A nanobody against a Lachnospiraceae nucleotidyl transferase domain

The surface this binder covers is formed by two helical stretches of the target and a short loop, and it mixes nonpolar side chains with charged and polar ones. The target is a polymerase nucleotidyl transferase domain-containing protein from Lachnospiraceae, possibly just one domain of it. Nothing here is measured in the lab: every structure and outcome is computed.

Target sequence: MCTKSELKIVLQEVENASKQLYGDKLNKIILYGSYARGDNTEESDIDIMIILDGDIDDVKKMRSLTAEMASNISIEQEVFLSIVLRDKKHFEDSLDFLPFYQNIEREGITVYG

Starting nanobody (VHH), 118 residues: QVQLQESGGGLVQAGGSLRLSCAGSGRTSGVYVMAWFRQAPGKEREFVSSIVLVVGFKVYRDSVKGRFTIARDNAANAVYLQMNSLKPEDTAVYYCAAYDLRLLRLYWGQGTQVTVSS

Backbone model:
């Protein structure tokens, strides 16, 4: 479904919207999952992690708007976009023992940051 | 579709204060974020502060944190930037920006000059 050039457009839109929504609290945007590995299918989501310099309360406040951003980009670009929003402390603390985060560290592609 | 009007710029001595305002008009229903940017001569435009209107989530550039305060007024799609303890390095044209999250579109005002003398 999504070609390499279409993926670049989606990632640029995610970066642009994220800069506006989170401002200078935007720490990192990481592509992970099948699109990062290159084994995606037509039914694969585009999996994005967004890391904020803020704390867990900032993440909670912004979760609903982040979901709306993902939905609006998904509709505009005709893709399946899944965004996970995390604070930097949680991401760093989780790297030592959670395989999900270790896989992102190993296989993820940095889009921003 | 969104028109932004800045006001409140001017000349002030170091240590002084100014209050910038930005009013939005037109199709503002999808505007979720309002922000201030600034540009000094010969430099790139840089982020100063933003507010997410629905939830009041505020962000500040590190160099202005504690000195500047962004706030929403009671009217929708209008914001202020209270600038205290001004320094000569704050001298710039200040631009209001509005981000429509539904259209994924950024709108800019015309800018207002802030000059801080030693």
């Amino acid at each position: 479904m999504c070609t390499k050039s279409e993926l670049k457009i989606v990632l640029q839109e995610v970066e642009n919207a994220s800069k506006q929504l989170y401002g200078d609290k935007l720490n990192k945007i990481i592509l992970y999952g099948s699109y990062a590995r290159g084994d995606n299918t037509e039914e694969s989501d585009i999996d994005i992690m967004i890391i904020l310099d803020g704390d867990i309360d900032d993440v909670k406040k912004m979760r609903s708007l982040t979901a709306e951003m993902a939905s609006n980009i998904s509709i505009e670009q005709e893709v399946f976009l899944s965004i996970v929003l995390r604070d930097k402390k949680h991401f760093e603390d989780s790297l030592d023992f959670l395989p999900f985060y270790q896989n992102i560290e190993r296989e993820g592609i940095t889009v921003y940051g | 579709q969104v028109q932004l009007q800045e006001s409140g710029g001017g000349l002030v001595q170091a240590g002084g204060s100014l209050r910038l305002s930005c009013a939005g008009s037109g199709r503002t229903s999808g505007v979720y974020v309002m922000a201030w940017f600034r540009q000094a001569p010969g430099k790139e435009r840089e982020f100063v502060s933003s507010i997410v209107l629905v939830v009041g989530f505020k962000v500040y550039r590190d160099s202005v944190k504690g000195r500047f305060t962004i706030a929403r007024d009671n009217a929708a799609n209008a914001v202020y930037l209270q600038m205290n303890s001004l320094k000569p390095e704050d001298t710039a044209v200040y631009y209001c920006a509005a981000y429509d999250l539904r259209l994924l579109r950024l709108y800019w005002g015309q800018g207002t000059q802030v000059t801080v003398s030693s």

Numbering is sequential along each chain and follows no antibody scheme. Each mutant is built on and compared with the incumbent, the best design so far. The first incumbent is the starting nanobody, which has no reliably predicted position on the target.

Leu101Ser may render the binder less potent than the incumbent, according to the prediction. It trades a nonpolar CDR3 side chain for a small polar one. Neither version docks convincingly, so no contact explains the drop, and the leucine stays.

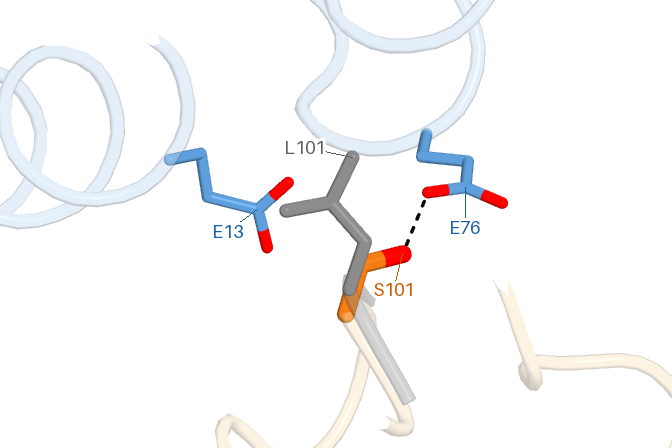
Leu101Ser near target Glu13 and Glu76, with the old binder laid onto the new pose, the old side chain gray, the new one orange and target residues blue. Only one of the repeated predictions is pictured each time, with dashes for its possible hydrogen bonds; the discussion ignores those that don't recur across predictions.

When Leu106Pro is modeled, the complex is destabilized. Proline restricts the CDR3 backbone and removes an amide hydrogen, but with both placements uncertain, the cause is unknown. The change is dropped.

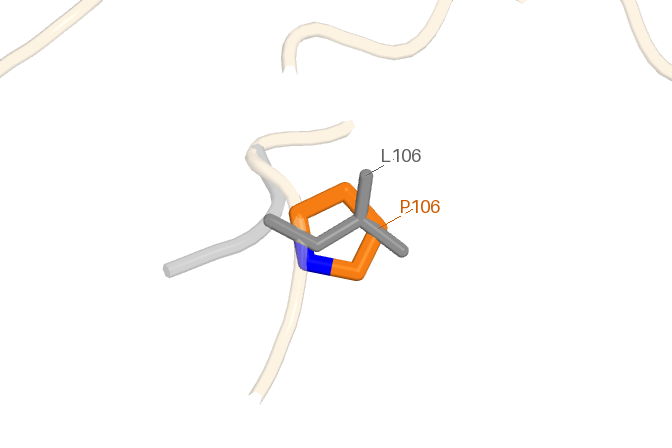
Leu106Pro, with the old binder laid onto the new pose and no target residue near enough to draw.

With Tyr99Asn + Leu106Tyr, the predicted result is poorer binding. The pair removes a ring from one CDR3 position and adds one at another. There is still no dependable pose to interpret, and neither change is kept.

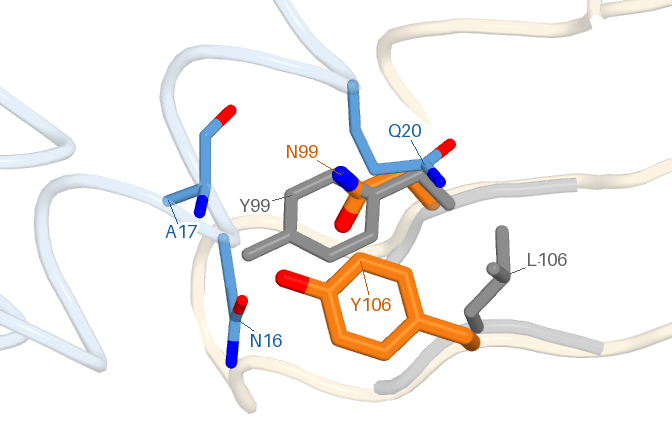
Tyr99Asn + Leu106Tyr beside target Asn16, Ala17 and Gln20.

Val59Gly counts as a winner for predicted binding and becomes the incumbent. The binder now has a credible pose, with Gly59 in CDR2 just brushing target Asp24. So faint a contact hardly explains the gain. More plausibly, removing the branched side chain lets this strand lie close to the target loop around Asp24.

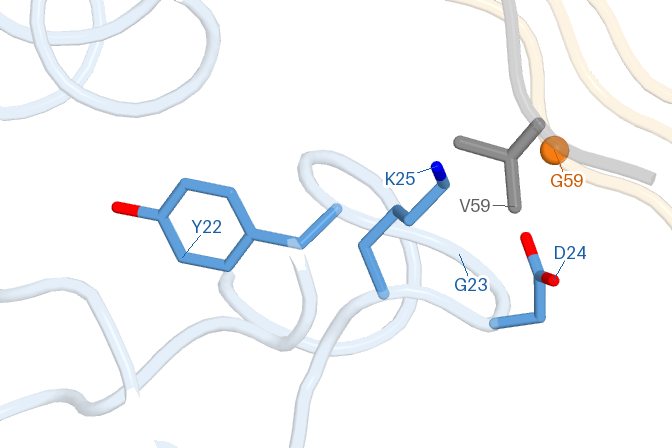
Val59Gly beside the target loop at Tyr22, Gly23, Asp24 and Lys25.

When Arg102Lys is applied, modeled binding stays about the same. The CDR3 arginine grazes target Glu68 and Asn72, while the lysine grazes only Asn72. Both are long and positive, and this position appears to be peripheral. The incumbent keeps its arginine.

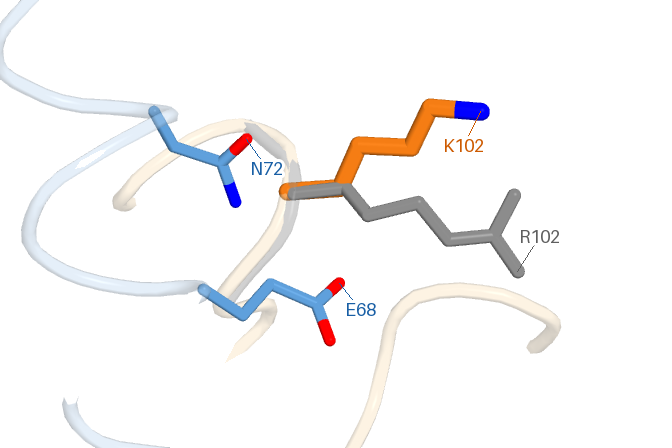
Arg102Lys with target Glu68 and Asn72.

The Leu104Arg change seems to hurt badly in the model. In the incumbent, this CDR3 leucine rests against target Glu13, Asn72 and Ile73, whereas the mutant has no trustworthy pose. Arginine might be expected to suit a nearby glutamate, but the spot probably needs compact nonpolar bulk against Ile73. Leu104 stays.

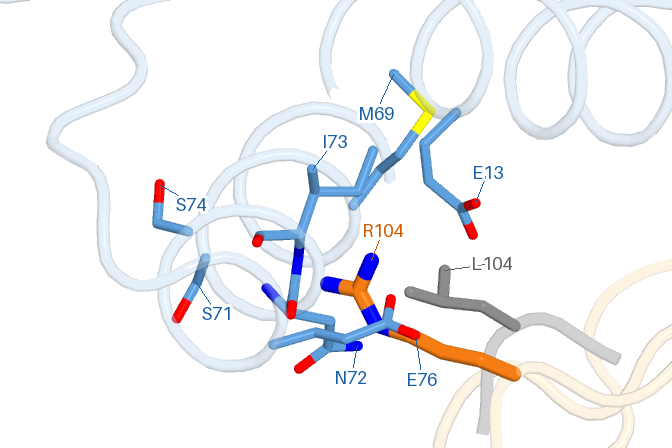
Leu104Arg laid onto the earlier pose, near target Glu13, Asn72, Ile73 and Glu76.

Tyr99Asn, this time alone, may render the binder far less potent, as computed. The CDR3 tyrosine lies against target Ala17 and Gln20, and with asparagine the docking becomes uncertain. A short polar amide probably cannot cover the helix surface that alanine's small side chain leaves open. The change is rejected.

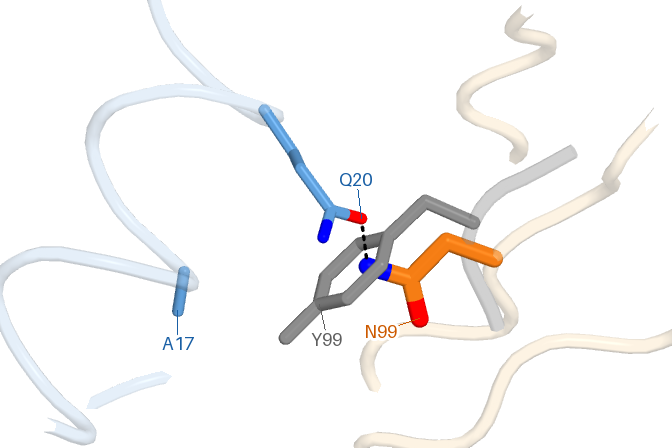
Tyr99Asn with target Ala17 and Gln20.

When Phe57Leu + Tyr99Ser is modeled, the complex is severely destabilized. Binder Phe57, in CDR2, nestles among target Tyr22, Lys25, Asp58 and Met62, while Tyr99 covers Ala17 and Gln20. Removing both rings leaves no reliable pose, and this mutant cannot say how much each loss matters. Both rings are retained.

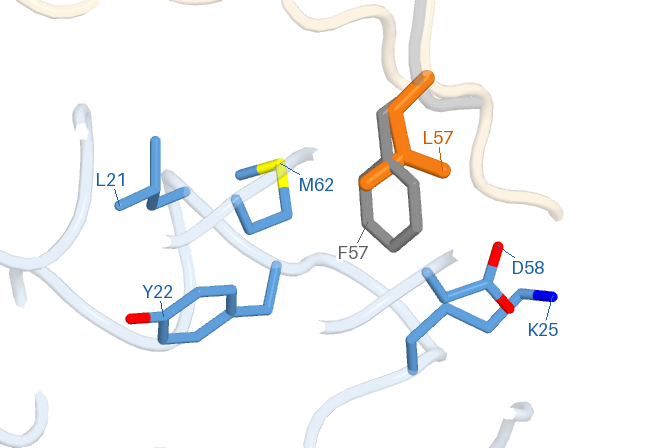
Phe57Leu laid onto the earlier pose, among target Leu21, Tyr22, Lys25, Asp58 and Met62.

With Tyr99Gly, the predicted result is much poorer binding. Nothing is left of the side chain that meets target Ala17 and Gln20, and the binder no longer settles in place. Since glycine and asparagine both fail, the missing ring is a likelier cause than any quirk of its replacement. Tyr99 stays.

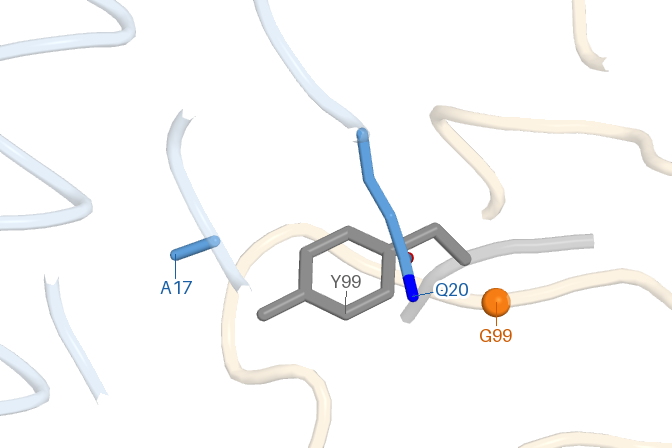
Tyr99Gly with target Ala17 and Gln20.

Phe57Gln + Leu106Tyr counts as a heavy loser for predicted binding and is discarded. The incumbent has Phe57 in its niche by target Tyr22 and Met62, and Leu106 against target Gln20. The mutant cannot be placed with confidence. A polar amide may suit the niche poorly, or tyrosine may crowd Gln20, but the two effects cannot be separated.

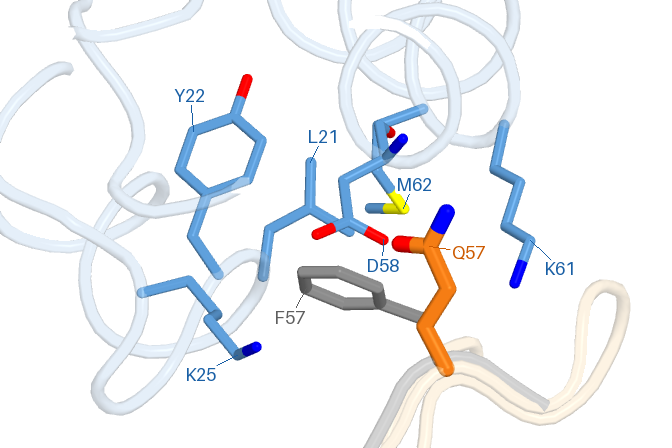
Phe57Gln laid onto the earlier pose, near target Tyr22, Lys25, Asp58, Lys61 and Met62.

When Phe57Tyr + Gly59Asp is applied, modeled binding weakens. The pose becomes doubtful, so neither the ring's packing nor the light touch of binder position 59 on target Asp24 can be traced. The new aspartate could repel Asp24, and the added hydroxyl could be awkward to bury. Either may be responsible, and neither change is kept.

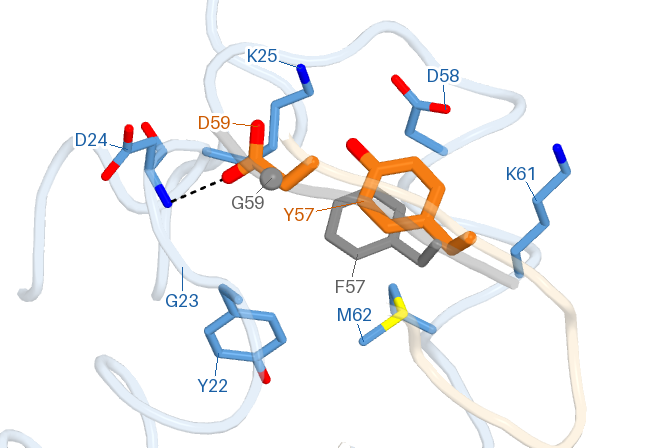
Phe57Tyr + Gly59Asp with target Tyr22, Asp24, Lys25, Asp58 and Met62.

The Gly56Asp change seems to help greatly in the model, and this mutant becomes the incumbent. The CDR2 glycine has no consistent target contact, whereas Asp56 forms a backbone hydrogen bond with target Lys61. Elsewhere, binder Val54 comes to rest on target Leu65, and binder Asp62 no longer sits close to the like charge of target Asp24. The gain may therefore reflect a better-seated CDR2, with the acidic side chain also suiting the neighboring lysine.

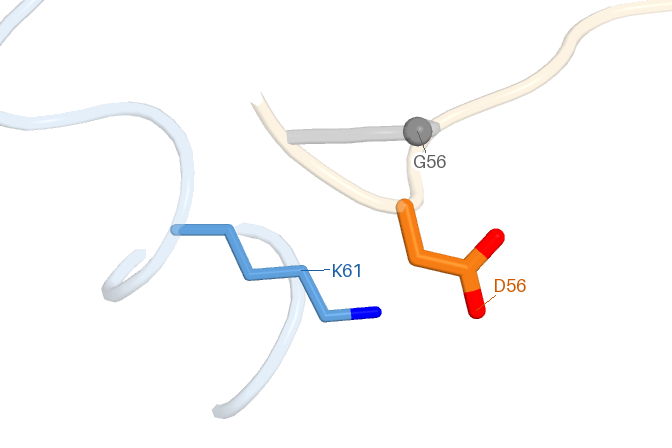
Gly56Asp with target Lys61.

Leu104Thr may render the binder far less potent, by the same modeling. Threonine gives up the leucine's packing on target Glu13, Asn72 and Ile73 and only skims Glu76. Binder Lys65 also loses its salt bridge to target Asp24, and binder Leu101 leaves target Leu65. A new salt bridge from binder Asp56 to target Lys61 does not compensate. Leu104 is kept, apparently an anchor for which threonine is too short and arginine too long and charged.

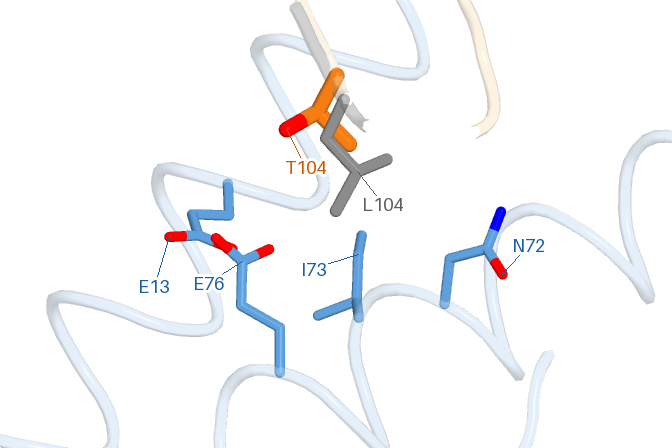
Leu104Thr with target Glu13, Asn72, Ile73 and Glu76.

When Phe57Leu is modeled alone, the complex is destabilized. Leucine still meets target Lys25 and Met62 but loses Tyr22 and Asp58. The hydrogen bond from binder Asp56 to target Lys61 disappears too, as does the salt bridge from binder Lys65 to target Asp24. Nonpolar character alone seems insufficient here, and Phe57 stays.

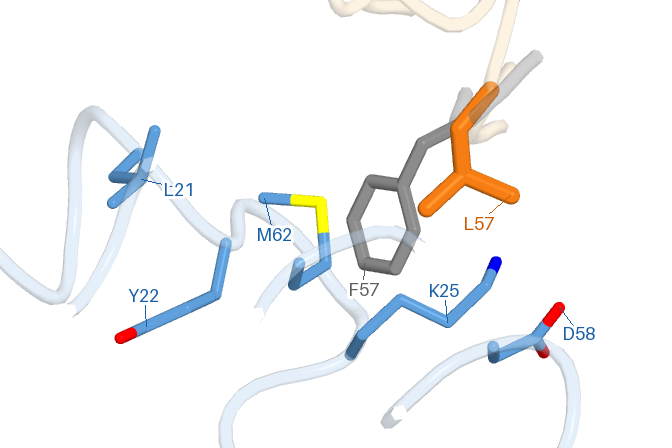
Phe57Leu among target Leu21, Tyr22, Lys25, Asp58 and Met62.

With Tyr32Val + Tyr99Phe, the predicted result is better binding, and both changes enter the incumbent. In CDR1, Val32 keeps the tyrosine's contact with target Leu65 but gives up its packing and hydrogen bond with Glu68. Phe99 covers target Ala17 and Gln20 as the tyrosine does, which suggests the hydroxyl is dispensable. These contacts do not explain the improvement, and neither change can be credited alone.

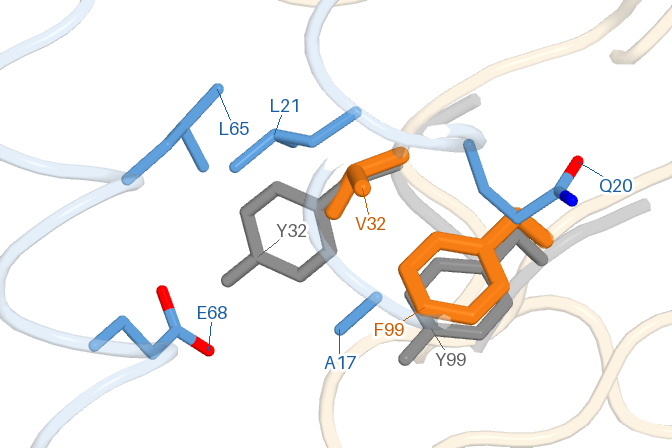
Tyr32Val + Tyr99Phe with target Ala17, Gln20, Leu21, Leu65 and Glu68.

Phe57Val counts as a loser for predicted binding and is set aside. Valine touches target Lys25, Asp58, Lys61 and Met62 but misses Tyr22. Framework Phe47 of the binder comes off target Gly23, and binder Asp56 again loses its hydrogen bond to Lys61. As with leucine, the inference is that the ring is needed to reach Tyr22 and hold its neighbors in place.

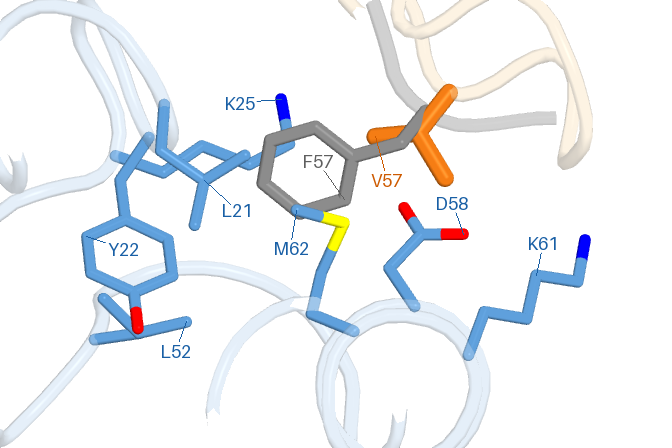
Phe57Val among target Tyr22, Lys25, Asp58, Lys61 and Met62.

When Asp56Trp + Phe57His is applied, modeled binding weakens sharply. The incumbent's hydrogen bond to target Lys61 and its packing around Tyr22 and Met62 give way to an unreliable pose. Tryptophan swaps a negative charge for bulk, and histidine is a smaller, more polar ring. Their shares of the damage are unknown, and both are dropped.

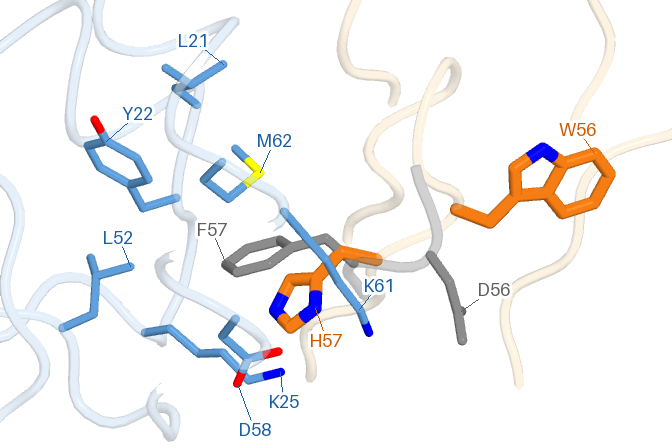
Asp56Trp + Phe57His laid onto the earlier pose, near target Tyr22, Lys25, Asp58, Lys61 and Met62.

The best design overall is Tyr32Val + Gly56Asp + Val59Gly + Tyr99Phe. It is predicted to bind far better than the starting nanobody, with a confidently modeled interface.

Final sequence: QVQLQESGGGLVQAGGSLRLSCAGSGRTSGVVVMAWFRQAPGKEREFVSSIVLVVDFKGYRDSVKGRFTIARDNAANAVYLQMNSLKPEDTAVYYCAAFDLRLLRLYWGQGTQVTVSS

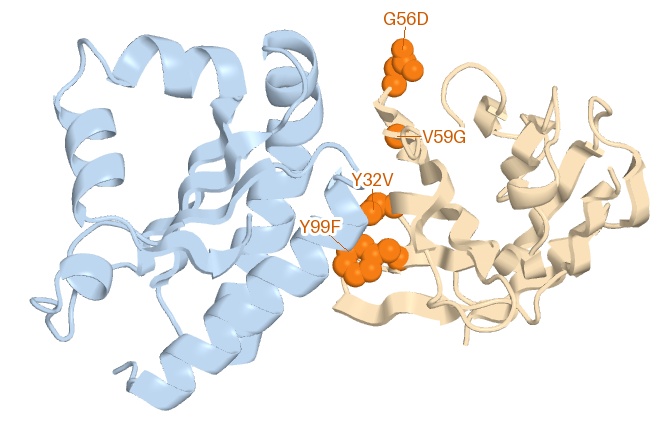
The final complex, with the target pale blue, the binder pale orange and the side chains that differ from the start as orange spheres.

For this target, the predictions favor a largely nonpolar binding face with three anchors. Binder position 57 does best with phenylalanine, set among target Tyr22, Lys25, Asp58 and Met62. Position 99 calls for an aromatic ring over target Ala17 and Gln20, and position 104 for leucine against target Asn72 and Ile73. Around these, they favor aspartate at binder position 56, next to target Lys61, and glycine at 59, where the binder runs close to target Asp24.

Supporting contacts in the final model are less well tested. Binder Val32, Val33, Val52 and Val55 lie on target Leu65, Leu21, Met62 and Lys61, respectively, and binder Leu106 lies on Gln20. Binder Leu101 covers target Leu65, Glu68 and Met69 and forms a backbone hydrogen bond with Asn72. From the framework, Phe47 rests on target Gly23 and Asp24, and Tyr60 makes a backbone hydrogen bond with Asp24.

The predictions disfavor aliphatic replacements at binder position 57, small residues at 99, and short polar or long charged ones at 104. Polar residues at 57 and an acid at 59 also look risky, although they appear only alongside other changes.